# Side-chain swaps in a minibinder against a PepSY-like protein

The target is a beta-lactamase-inhibitor-like PepSY-like domain-containing protein from Bacteroidota.

Target sequence: MKKISLIILLGVSTALTFSSFKTTIVKTSQHRRIEEVEYDTINFESTIVSGVKLGGPYGALLEKLGSPDSVRKEETPDAQNSDHFEIYLYGKDSFYVMDEIVSGFELKSTKFQLDNLGGLKVGDPIAKVKKMFPKSYKFRDIDEFNPSWITISVQFGSSDSFLEIYCENSKIKSITTVTDDEEEEE

Starting binder sequence: SRRRIRRKIASLEAAYEAYRALFEYYYQLNMEAGGGDEVLHDIIQNIRFIQRRLRRLFQKLRAQL

This is the structural model for those sequences.
Amino acid sequence: MKKISLIILLGVSTALTFSSFKTTIVKTSQHRRIEEVEYDTINFESTIVSGVKLGGPYGALLEKLGSPDSVRKEETPDAQNSDHFEIYLYGKDSFYVMDEIVSGFELKSTKFQLDNLGGLKVGDPIAKVKKMFPKSYKFRDIDEFNPSWITISVQFGSSDSFLEIYCENSKIKSITTVTDDEEEEE
Amino acid sequence: SRRRIRRKIASLEAAYEAYRALFEYYYQLNMEAGGGDEVLHDIIQNIRFIQRRLRRLFQKLRAQL
Repeated sequence: MKKISLIILLGVSTALTFSSFKTTIVKTSQHRRIEEVEYDTINFESTIVSGVKLGGPYGALLEKLGSPDSVRKEETPDAQNSDHFEIYLYGKDSFYVMDEIVSGFELKSTKFQLDNLGGLKVGDPIAKVKKMFPKSYKFRDIDEFNPSWITISVQFGSSDSFLEIYCENSKIKSITTVTDDEEEEE
Repeated sequence: SRRRIRRKIASLEAAYEAYRALFEYYYQLNMEAGGGDEVLHDIIQNIRFIQRRLRRLFQKLRAQL
């Protein structure tokens, strides 16, 4: 659904779209041709949302947060392990459970906080993110059409997974765990 | 091989432009609806999430050249 496989399956494109992409990429590369992108890093297993540890057993959701509004089985591209992936919904907020382990989340309300990151939560000012993650802030993504849409990406260790902190109008609007596509050919 | 990497970069460039076209369509649709449609805003943000992931992959692949 938001997995990288959709990207590889060829988005709809046109010749005009391709030409515009080259111009955009060149401009971005020119602004960063001297610097390599560097993110602040955090530890996956030290990431705790209101008492719920990433990499910990899913029972912590029930113990710390109570009964979810619903539990939804999420489809997977490969059906052999579909029983192991679930989404625990708490209003607008969700937690991902894979193989009985809390594997991620999407926070959109002010209800939950990142305990070991100064209580960071939706609604906090972007200045707090800049102070905590100056390297990630330096390479923040500012939307070219709406400059109030800013995303700061913090890397989990050296992995292809990130904590994305999305801001609108200088306030955190969502905090989400994402994993980039790891299609690398040898 | 550098040729394989360059082919992947070209494919990612095409995908990025396709999602940019989708972004522009939904961005305009949301503006025509007054700019406050929560569903359209979510669609737009999902497209931007995809574009950010493409950009990071593009940067990773170019570093291998």

No experiment stands behind these structures or outcomes; all are computed predictions.

## Arg48His and Arg55Asn

Arg48His with Arg55Asn: good idea or bad idea for binding?

Bad idea; predicted binding drops, so the starting design stays as the current lead. Both arginines sit on the binder's second helix, Arg48 forming a salt bridge with target Asp143 and Arg55 with target Asp141. The variant cannot be placed reliably on the target. Lost charge pairing is a plausible cause, though neither swap can be singled out.

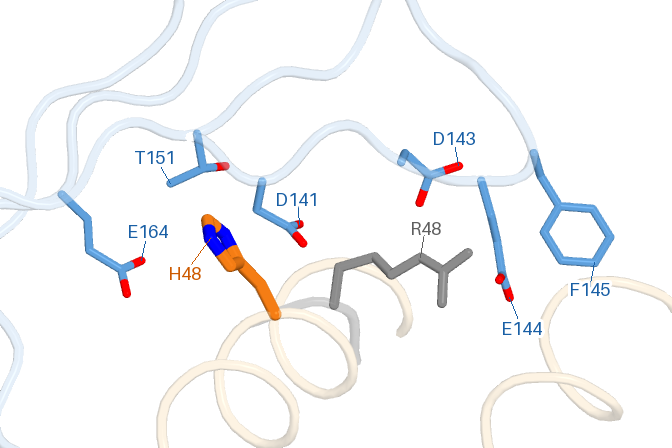
Arg48His laid onto the earlier pose, with the old side chain gray, the new one orange and target residues, including Asp141 and Asp143, blue. In every panel, a dashed line is a polar contact in that particular model; the discussion ignores those that don't recur across predictions.

## Leu57Arg

Is binding diminished in the Leu57Arg variant?

No, predicted binding is about the same, and the swap is not kept. Leu57, on the second helix, has no stable target contact, and arginine only grazes target Asp181 and Glu184 in a shifted pose.

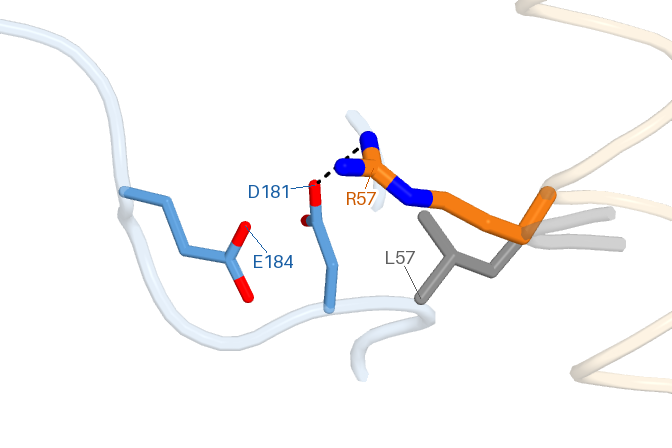
Leu57Arg beside target Asp181 and Glu184.

## Phe49Ile and Leu57Arg

Is Phe49Ile with Leu57Arg predicted to improve on the current lead?

Yes, an improvement, and both swaps carry forward. On the second helix, Phe49 only brushes target Glu164, whereas Ile49 rests against target Val178, a natural hydrophobic partner. The pose shifts, and Arg57 hydrogen-bonds to the backbone of target Glu183. Since Leu57Arg alone changes little, Phe49Ile appears to make the difference, possibly with the arginine's help.

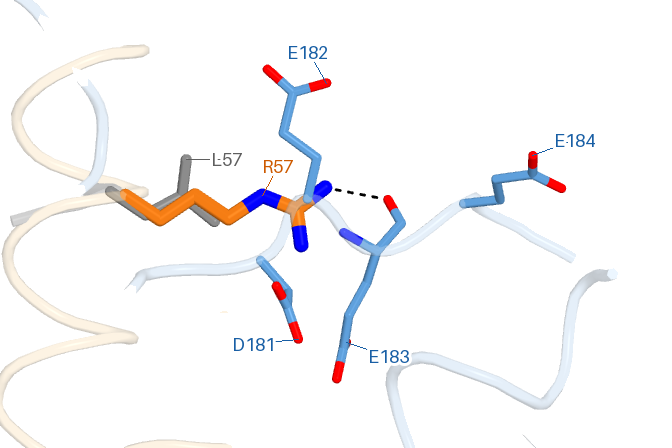
Leu57Arg near target Asp181 through Glu184, with the old binder laid onto the new pose.

## Arg56Thr

Is Arg56Thr a good idea or a bad one?

A bad one; predicted binding drops sharply, and the current lead stands. Arg56, on the second helix, lies against target Tyr39 and Phe162 and forms salt bridges with target Glu164 and Asp180. With threonine, no dependable pose emerges, probably because it is too short to span this site.

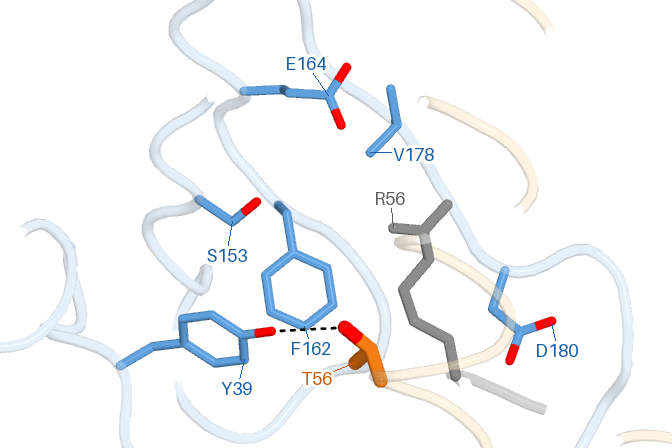
Arg56Thr among target Tyr39, Phe162, Glu164 and Asp180.

## Arg48Tyr and Gln59Val

Do Arg48Tyr and Gln59Val diminish binding?

Yes, predicted binding is greatly diminished, and both are dropped. Arg48 pairs with target Asp141 and Asp143, while Gln59, further along the helix, skims target Val37 and Tyr39. The variant's placement is uncertain. Losing the salt bridges seems the likelier cause, but the swaps are not separated.

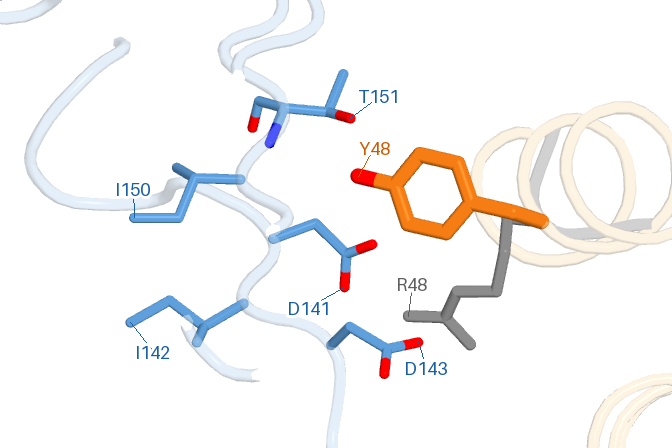
Arg48Tyr laid onto the earlier pose, near target Asp141, Asp143 and Thr151.

## Asn30Tyr

Is Asn30Tyr expected to improve on the current lead?

Yes, by a wide margin, and it is kept. Asn30, on the first helix, makes no lasting target contact. In a shifted pose, tyrosine settles against target Trp149, suggesting that its larger aromatic side chain covers surface that asparagine cannot reach.

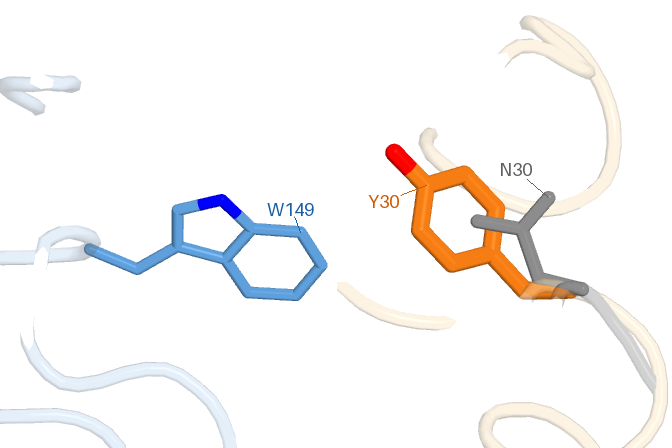
Asn30Tyr beside target Trp149, with the old binder laid onto the new pose.

## Phe23Lys and Glu24Ala

Phe23Lys with Glu24Ala: good or bad for binding?

Good; predicted affinity rises markedly, and both join the current lead. These first-helix positions touch target Phe145 before and after, and Lys23 adds a salt bridge to target Asp143. Lysine can offer its carbon chain to a ring and its charged tip to an acid. As the pose shifts, binder Arg48 also gains hydrogen bonds to the target backbone, while Arg55 loses its salt bridge. This variant alone cannot divide the credit.

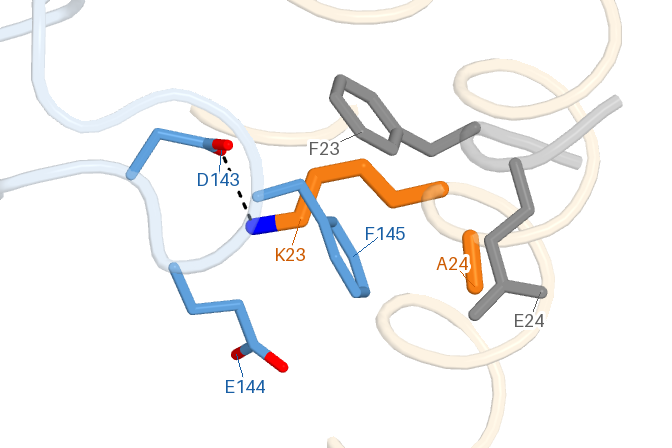
Phe23Lys and Glu24Ala beside target Asp143, Glu144 and Phe145.

## Leu22Ile and Asn46Met

Is binding diminished by Leu22Ile with Asn46Met?

No, it is predicted to hold level, and neither is kept. Position 22 on the first helix and position 46 on the second lack persistent target contacts before and after, which may explain the indifference.

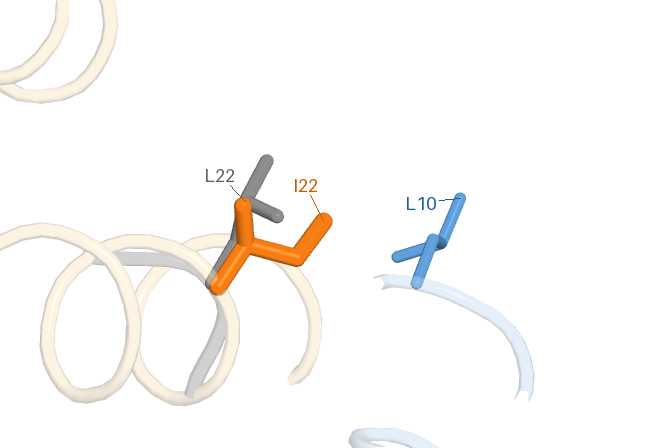
Leu22Ile with target Leu10, the old binder overlaid on the new pose.

## Ala24Glu

Is Ala24Glu a predicted improvement?

No, roughly equal, so alanine stays. Either residue leans on target Phe145. Because restoring glutamate changes so little, the earlier paired gain probably comes from Phe23Lys.

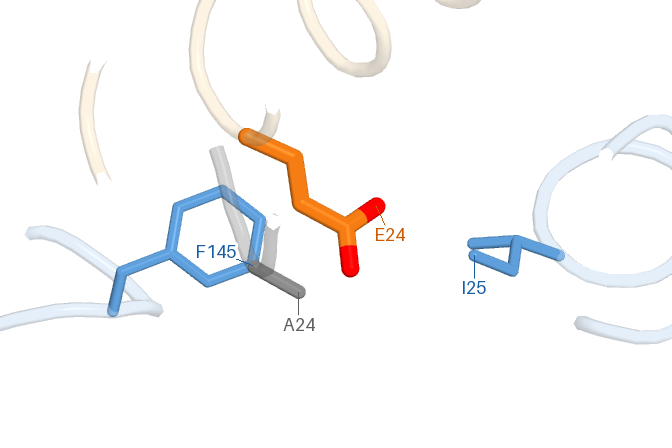
Ala24Glu with target Ile25 and Phe145.

## Arg56Phe and Arg57Lys

Arg56Phe with Arg57Lys: good idea or bad?

Neither, really; predicted binding holds steady, and the current lead stays. Phe56 gives up arginine's salt bridges but still lies against target Tyr39 and Phe162. Lys57 pairs with target Asp180 and Glu182, where Arg57 simply rests on Glu182. Set beside Arg56Thr, this suggests that bulk matters at position 56, although Lys57 may be compensating for the lost salt bridges.

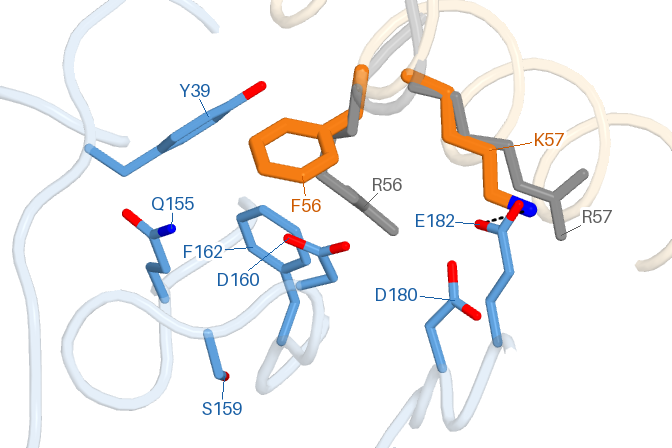
Arg56Phe and Arg57Lys near target Tyr39, Phe162, Asp180 and Glu182, overlaid in the new pose.

## Gln45Phe and Gln59Tyr

Do Gln45Phe and Gln59Tyr weaken binding?

No, modelled binding is much the same, and neither carries forward. On the second helix, Phe45 retains glutamine's contact with target Tyr166 but not its hydrogen bond. Tyr59 loses the hold that Gln59 now has on target Glu36 and Val37. The shifted pose restores binder Arg55's salt bridge to target Asp141, perhaps offsetting those losses.

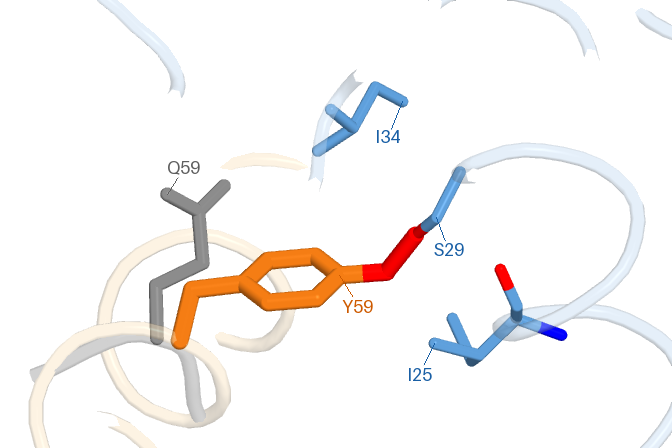
Gln59Tyr with target Ile25, Ser29 and Ile34, overlaid in the new pose.

## Arg57Val

Is Arg57Val predicted to beat the current lead?

No, they are roughly equal, and arginine stays. Contact moves from target Glu182 to neighboring Glu183 as the pose shifts. Positive charge seems dispensable here despite the acidic surroundings.

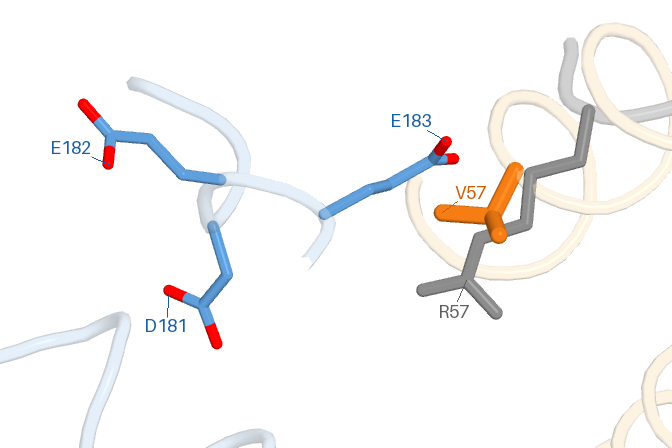
Arg57Val beside target Asp181, Glu182 and Glu183.

## Lys60Tyr

Is Lys60Tyr good or bad for binding?

Neither; computed binding holds steady, and lysine stays. Lys60, late in the second helix, forms salt bridges with target Asp160 and Glu182, while tyrosine finds no regular partner. The contacts do not explain why this loss is tolerated.

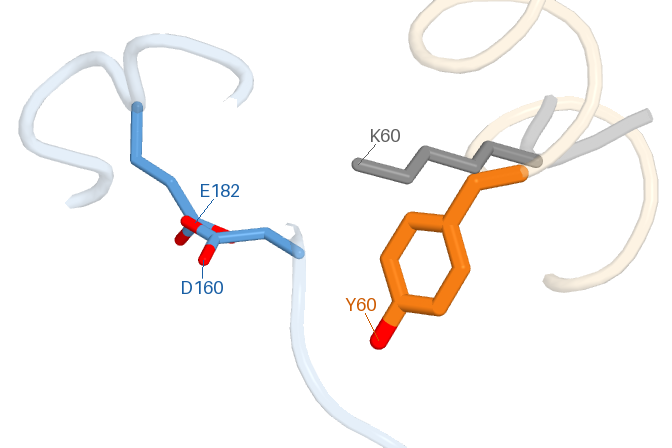
Lys60Tyr with target Asp160 and Glu182.

## Gln59Phe

Is binding diminished in the Gln59Phe variant?

No, it is predicted to be about level, and the swap is set aside. In a shifted pose, position 59 leaves target Glu36 and Val37 for Ile25 and Thr28 on a target helix. New nonpolar contact may balance the lost backbone hydrogen bond.

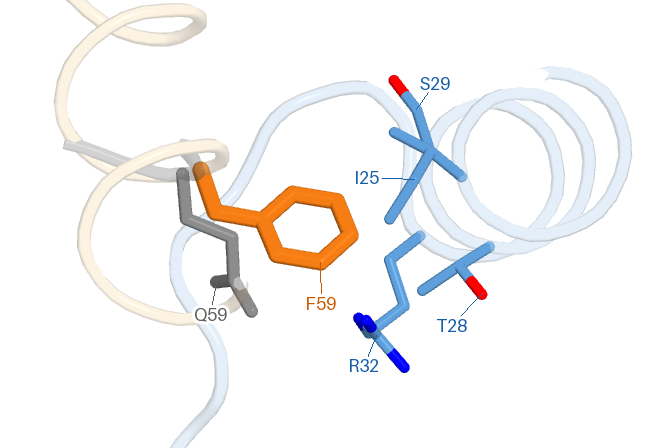
Gln59Phe near target Ile25 and Thr28, overlaid in the new pose.

## Arg57Gln and Arg62Glu

Is Arg57Gln with Arg62Glu expected to be an improvement?

No, roughly equal, so neither is adopted. Gln57 loses arginine's contact with target Glu182. Near the binder's end, position 62 trades a glancing touch on target Ile34 for contact with target Ser29. The pose moves, and gains and losses elsewhere may cancel.

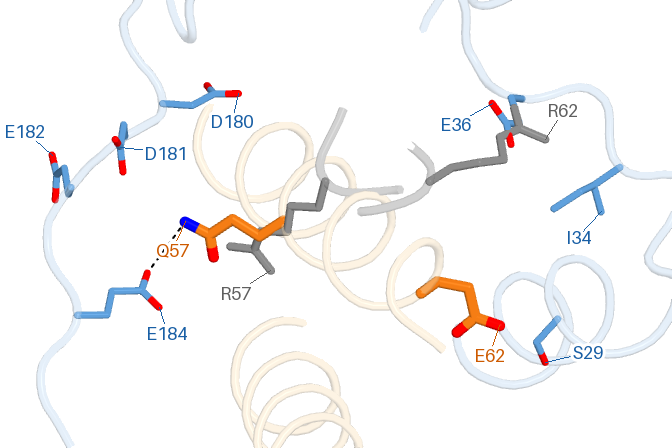
Arg57Gln and Arg62Glu with target Ser29, Ile34 and Glu182.

## Ala18Phe and Arg48Tyr

Ala18Phe with Arg48Tyr: good idea or bad idea?

Bad idea; predicted binding drops, and the current lead stands. Position 18, on the first helix, has no consistent target contact either way. Tyr48 still hydrogen-bonds to the target backbone, but loses arginine's salt bridges to target Asp141 and Asp143 and its hydrogen bond to target Thr151. Every variant lacking Arg48 fares worse, which suggests its charge matters, though each also carries another swap.

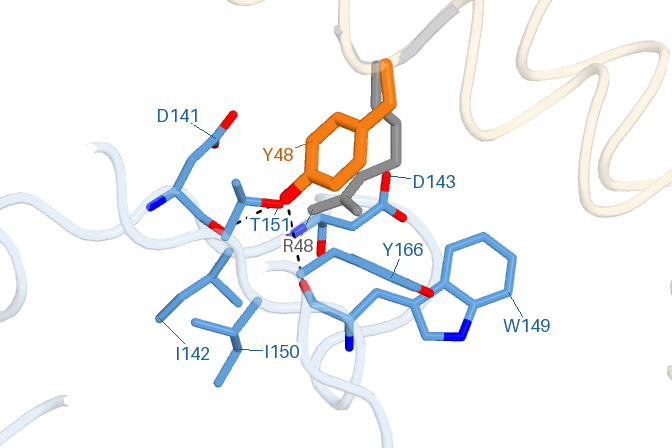
Arg48Tyr among target Asp141, Asp143, Trp149 and Thr151, overlaid in the new pose.

## The design with Phe23Lys, Glu24Ala, Asn30Tyr, Phe49Ile and Leu57Arg

The best design overall carries these swaps. It is predicted to bind far better than the start, with a confidently modelled interface.

Final sequence: SRRRIRRKIASLEAAYEAYRALKAYYYQLYMEAGGGDEVLHDIIQNIRIIQRRLRRRFQKLRAQL

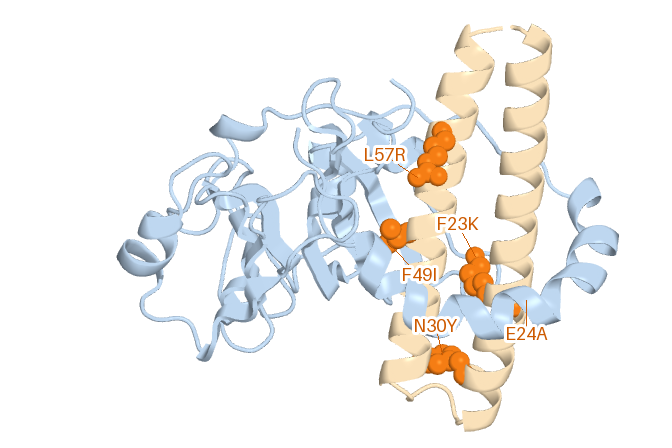
The whole final complex, with the target pale blue, the binder pale orange and side chains that differ from the start as orange spheres.

## What does this target want from a binder?

The predictions favor long, positive side chains facing the target's acids. On the binder's second helix, Arg48 pairs with target Asp141 and Asp143, and Arg52, never swapped, with target Asp141 and Glu164. Position 56 appears to need a large side chain against target Tyr39 and Phe162: arginine serves, as does phenylalanine alongside Lys57.

They also favor well-matched packing: isoleucine at binder position 49 against target Val178, tyrosine at 30 against target Trp149, and lysine at 23 lying on target Phe145 while reaching Asp143.

Binder positions 24, 57 and 60 tolerate the alternatives tried, and aromatic swaps at 45, 59 and 60 bring no predicted gain. The changes to avoid, on these predictions, are replacing Arg48 and shrinking position 56 to a small residue such as threonine.